Side-chain changes in a minibinder for a DprA winged helix domain

The target is a DprA winged helix domain-containing protein from unclassified Acidobacteriota.

Target sequence: MIVPGDPIDQDALRVRHEFLDMPGLTVSVPQVARLFGLRSEHACAILETLEREHFLAQTPNGAYHLAPSHFEPSHRPTGS

Starting binder, the first parent sequence: MSEAERERLRRKLKEWIERMMSGAGADSGEPLSDEEVYEEFKEMLQGSPEYMRLFLEVFSEIIRSR

All structures and outcomes here are computed predictions, not laboratory measurements.

The first variant changes R to Q at position 8 and M to R at position 44. The binder's R8, in helix 1, forms a salt bridge with target D21. Its M44, in helix 2, packs against target T26, V27, Q31 and L35 and shares a backbone hydrogen bond with T26. Predicted binding drops sharply. The model cannot place this binder with confidence, so the cause is uncertain, though a charge probably suits the largely nonpolar site at 44 poorly.

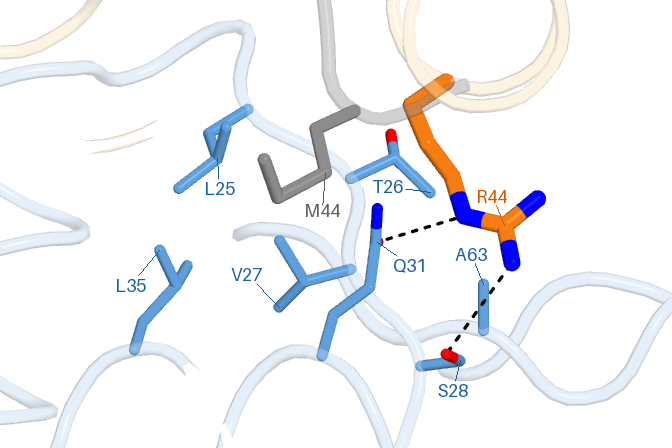
M to R at position 44 near target T26, V27, Q31 and L35, with the old side chain gray, the new one orange and target residues blue. The close-ups each come from a single predicted structure, whose polar contacts are dashed; only those that persist from model to model count as bonds in the text.

Next come G to A at position 25 and A to P at position 26, in a binder loop. G25 grazes target R34 and G37, while A26 rests on target L38 and R39. The result is likely better binding, and this variant becomes the parent sequence. A25 packs against target A33 and R34, and P26 adds target G37. Both restrict backbone motion, so together they may steady the loop while enlarging its contact.

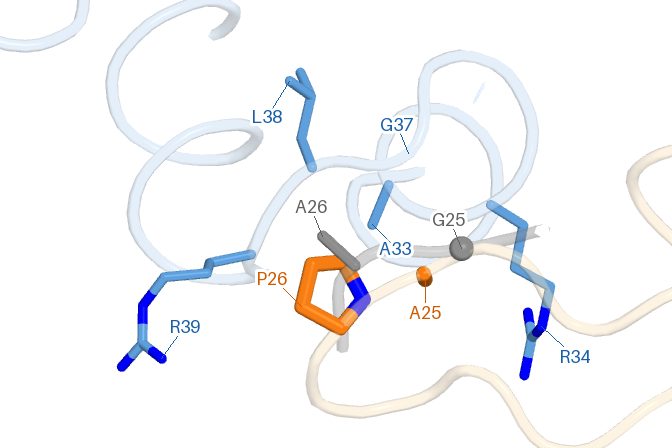
G to A at position 25 and A to P at position 26, beside target A33, R34, G37, L38 and R39.

The next substitutions are P to L at position 26 and Y to W at position 51. P26 lies against target G37, L38 and R39, and Y51, in helix 3, against target M22 and P23. The binder is predicted to be inferior to the parent sequence. Leucine keeps proline's partners but lacks its rigidity, and tryptophan loses target P23. Either could matter.

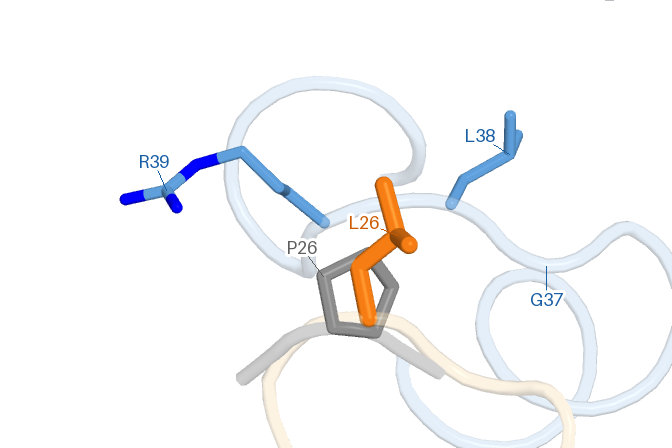
P to L at position 26, beside target G37, L38 and R39.

Consider K to E at position 12 with D to E at position 27. K12, in helix 1, forms salt bridges with target E18 and D21. The loop's D27 packs against target R39 and hydrogen-bonds to S40. Modelled binding goes down steeply. The new glutamates sit near target E18 and E41 respectively, so repulsion probably compounds the loss of the salt bridges.

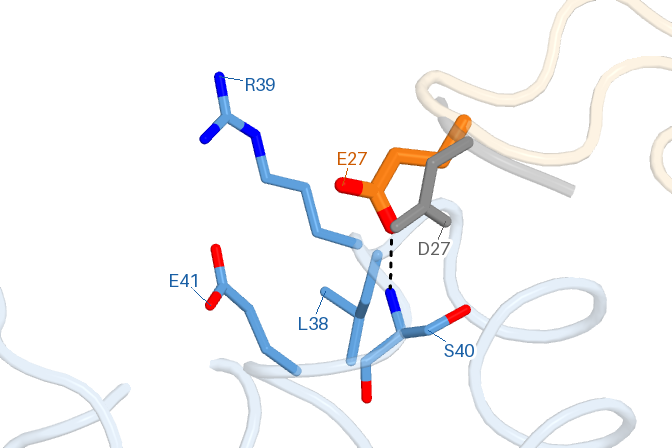
D to E at position 27, near target R39, S40 and E41.

Another variant has R to Y at position 8 and W to Y at position 16. R8 pairs with target D21, while W16, in helix 1, covers target E18, M22, L25 and L35. The pair is predicted to weaken binding. The tyrosines hydrogen-bond to target D21 and E18, but Y16 loses target M22 and L25. Those bonds apparently cannot replace a salt bridge and broad nonpolar packing.

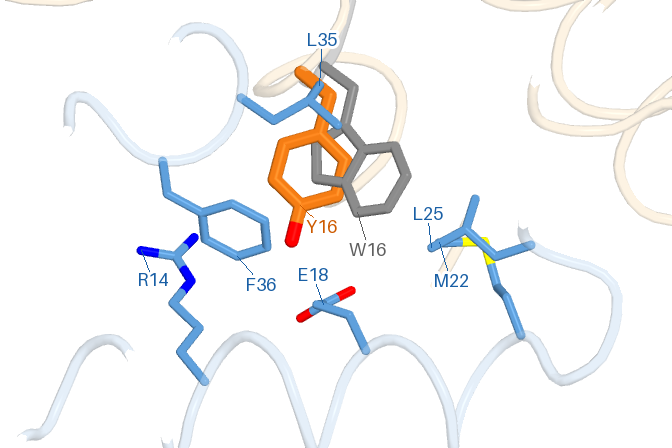
W to Y at position 16, among target E18, M22, L25 and L35.

Now take L to M at position 9 and R to E at position 19, both in helix 1. L9 touches target M22, and R19 packs against target L35 and hydrogen-bonds to its backbone. Predicted affinity is about that of the parent sequence, which is retained. M9 preserves the contact, while E19 only brushes the target, suggesting that the arginine's contacts are dispensable.

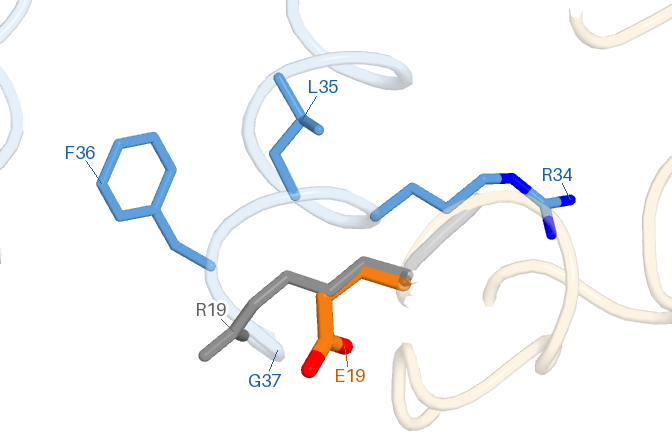
R to E at position 19, near target R34 and L35.

One variant combines K to R at position 12, P to V at position 26 and Y to R at position 51. The old residues meet target E18 and D21, G37 through R39, and M22 and P23, respectively. Computed binding falls. R12 gains target M22 but loses the bridge to D21, while V26 loses target G37 and R51 loses target P23. These losses may add up.

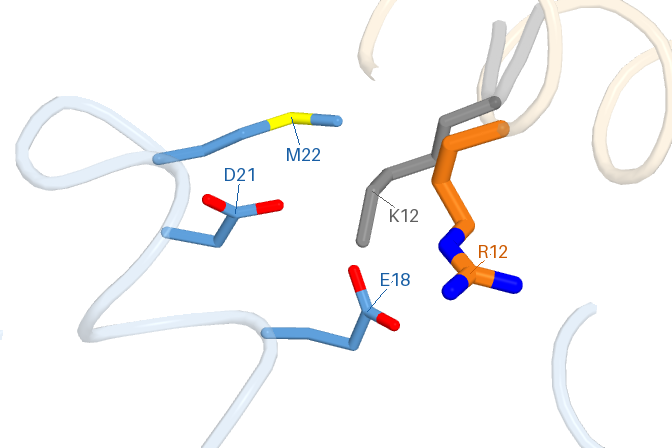
K to R at position 12, near target E18, D21 and M22.

Next are S to L at position 28 and E to H at position 40. The loop's S28 skims target R34 and S40, and E40, in helix 2, hydrogen-bonds to target Q31. There is likely no change in binding, and neither is kept. L28 packs against target P30 and R34, and H40 preserves the hydrogen bond. Losses elsewhere, including binder Y51 against target P23, may offset the gain.

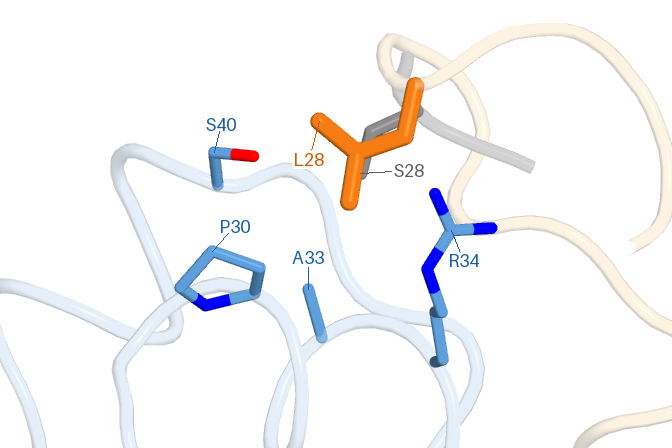
S to L at position 28, near target P30, A33, R34 and S40.

In the loop, A to K at position 24 accompanies A to G at position 25 and D to Q at position 27. A24 grazes target R34 and G37, A25 rests on target A33 and R34, and D27 engages target R39 and S40. This variant is expected to bind less well than the parent sequence. K24 and G25 make no lasting contact, and Q27 loses the hydrogen bonds to target S40, which probably loosens the loop's hold.

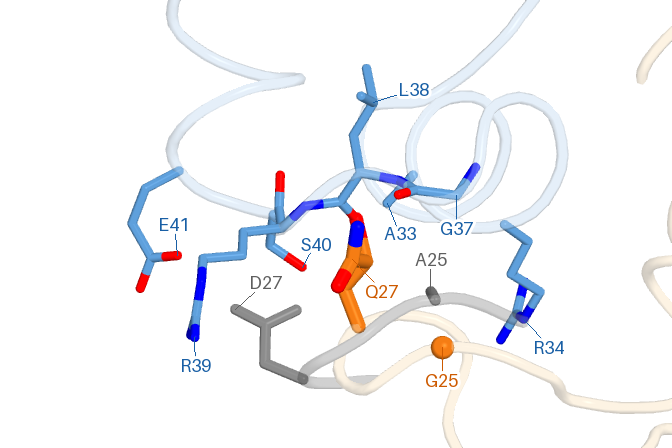
D to Q at position 27 and A to G at position 25, near target A33, R34, R39 and S40.

Consider M to L at position 44 with Y to S at position 51. M44 lies against target T26, V27, Q31 and L35, and Y51 against target M22 and P23. Predicted binding goes down a long way. L44 keeps the backbone hydrogen bond and gains target L25, but stops packing against T26 and Q31. S51 scarcely reaches target M22. Leucine's branched shape, the missing ring, or both may be responsible.

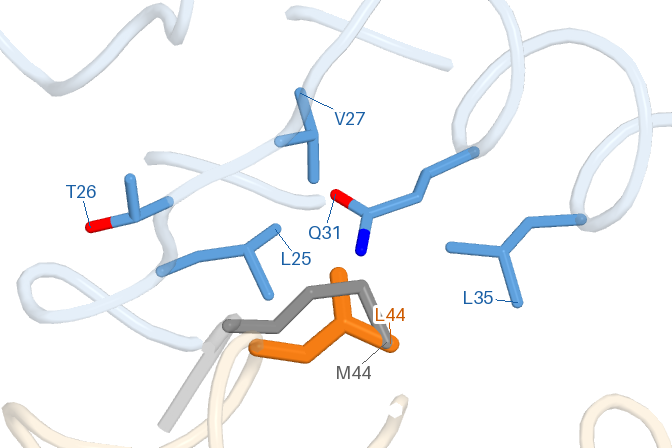
M to L at position 44, among target L25, T26, V27, Q31 and L35.

Another variant makes K to E at position 12, E to D at position 40 and L to A at position 45. K12 bridges to target E18 and D21, E40 bonds to target Q31, and L45, in helix 2, grazes target L25. The set is predicted to weaken binding greatly. The shorter D40 loses its hydrogen bond, and E12 lies near target D21. Both variants with glutamate at 12 fare badly, consistent with repulsion from this acidic patch.

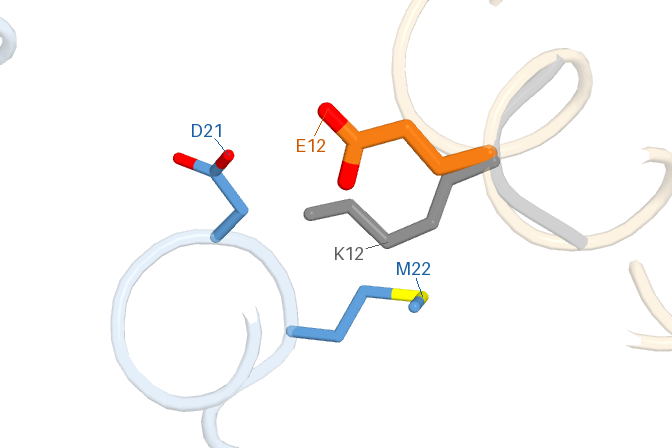
K to E at position 12 near target D21 and M22, with the old binder laid onto the new pose.

Now take S to Y at position 28, E to H at position 43 and L to I at position 45. These touch the target only lightly: S28 at R34 and S40, E43 (helix 2) at T26 and Q31, and L45 at L25. Modelled affinity is diminished. Y28 packs against target P30, A33 and R34, while H43 and I45 remain marginal. Binder A25 loses target A33, so the ring may simply displace existing packing.

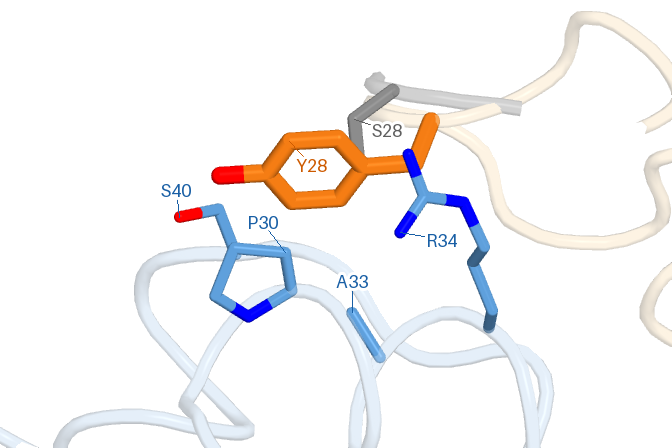
S to Y at position 28, beside target P30, A33 and R34.

Next come L to V at position 32 and Y to E at position 51. The loop's L32 leans on target R34, and Y51 on target M22 and P23. Predicted binding drops. Valine seems too short to reach the target, and E51 keeps only target M22, a nonpolar partner that probably suits a carboxylate poorly.

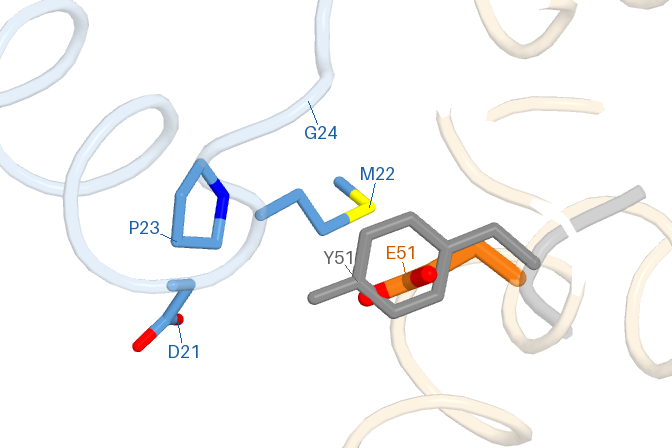
Y to E at position 51, near target M22 and P23.

Consider E to R at position 15, in helix 1, and S to R at position 60, in helix 3. Neither old residue has a persistent target contact. Binding is likely better, and this variant becomes the parent sequence. The arginines also lack steady contacts, so the interface does not explain the gain. Overall charge or helix stability might contribute.

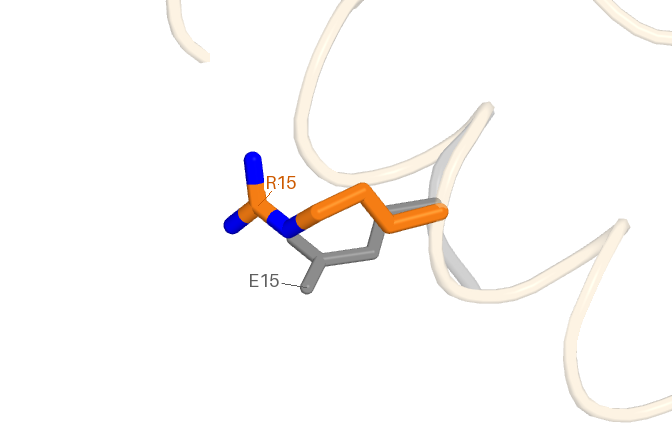
E to R at position 15, with no target residue close enough to be drawn.

Within helix 1, L to W at position 9 joins E to R at position 18 and M to F at position 20. L9 touches target M22, the binder's E18 has no steady partner, and M20 packs against target Q31, R34 and L35. The variant is predicted to be superior to the parent sequence and replaces it. W9 covers target D21 and M22, F20 keeps methionine's partners, and R18 stays free. The rings may fill the interface better, although binder W16 loses target M22 and no substitution is tested alone.

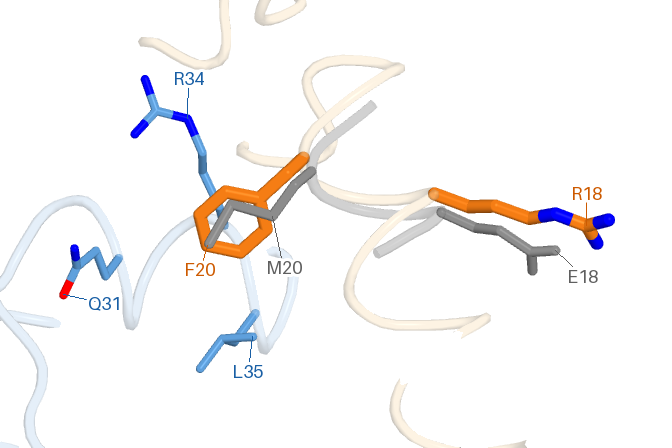
M to F at position 20 and E to R at position 18, with target Q31, R34 and L35.

Now take K to R at position 12 and A to P at position 25. K12 bridges to target E18 and D21, and A25 packs against target A33 and R34. Computed binding goes down sharply. R12 keeps both bridges, but P25 loses alanine's packing, and binder P26 and S28 lose target G37 and S40, respectively. A second consecutive proline may distort the loop, though binder R8 also loses its bridge to target D21.

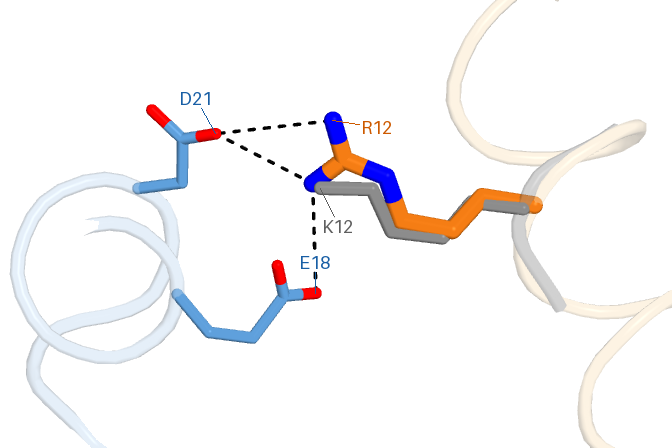
K to R at position 12, beside target E18 and D21.

The best design, predicted to bind far better than the start, carries W9, R15, R18, F20, A25, P26 and R60: MSEAERERWRRKLKRWIRRFMSGAAPDSGEPLSDEEVYEEFKEMLQGSPEYMRLFLEVFREIIRSR

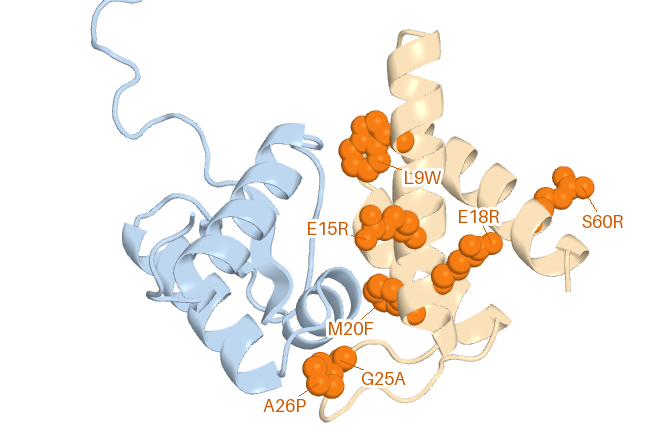
The final complex, with the target pale blue, the binder pale orange and side chains that differ from the start as orange spheres.

Because the substitutions come in groups, lessons about single positions remain inferences. The predictions favor positive side chains at binder positions 8 and 12, especially lysine at 12, facing target D21 and E18. They favor large nonpolar or aromatic residues along target M22, Q31 and L35, supplied by binder W9, W16, F20, M44 and Y51, with the backbone of M44 bonded to target T26. In the loop, they favor A25 and P26 against target A33 through R39, D27 at target S40, and L32 on target R34. Binder position 19 appears tolerant, and position 40 seems to need only a side chain able to hydrogen-bond to target Q31.

The predictions argue against an acid at 12, proline at 25, arginine or leucine at 44, and replacing P26, D27 or Y51. Extra bulk at 28 adds contacts without any predicted benefit.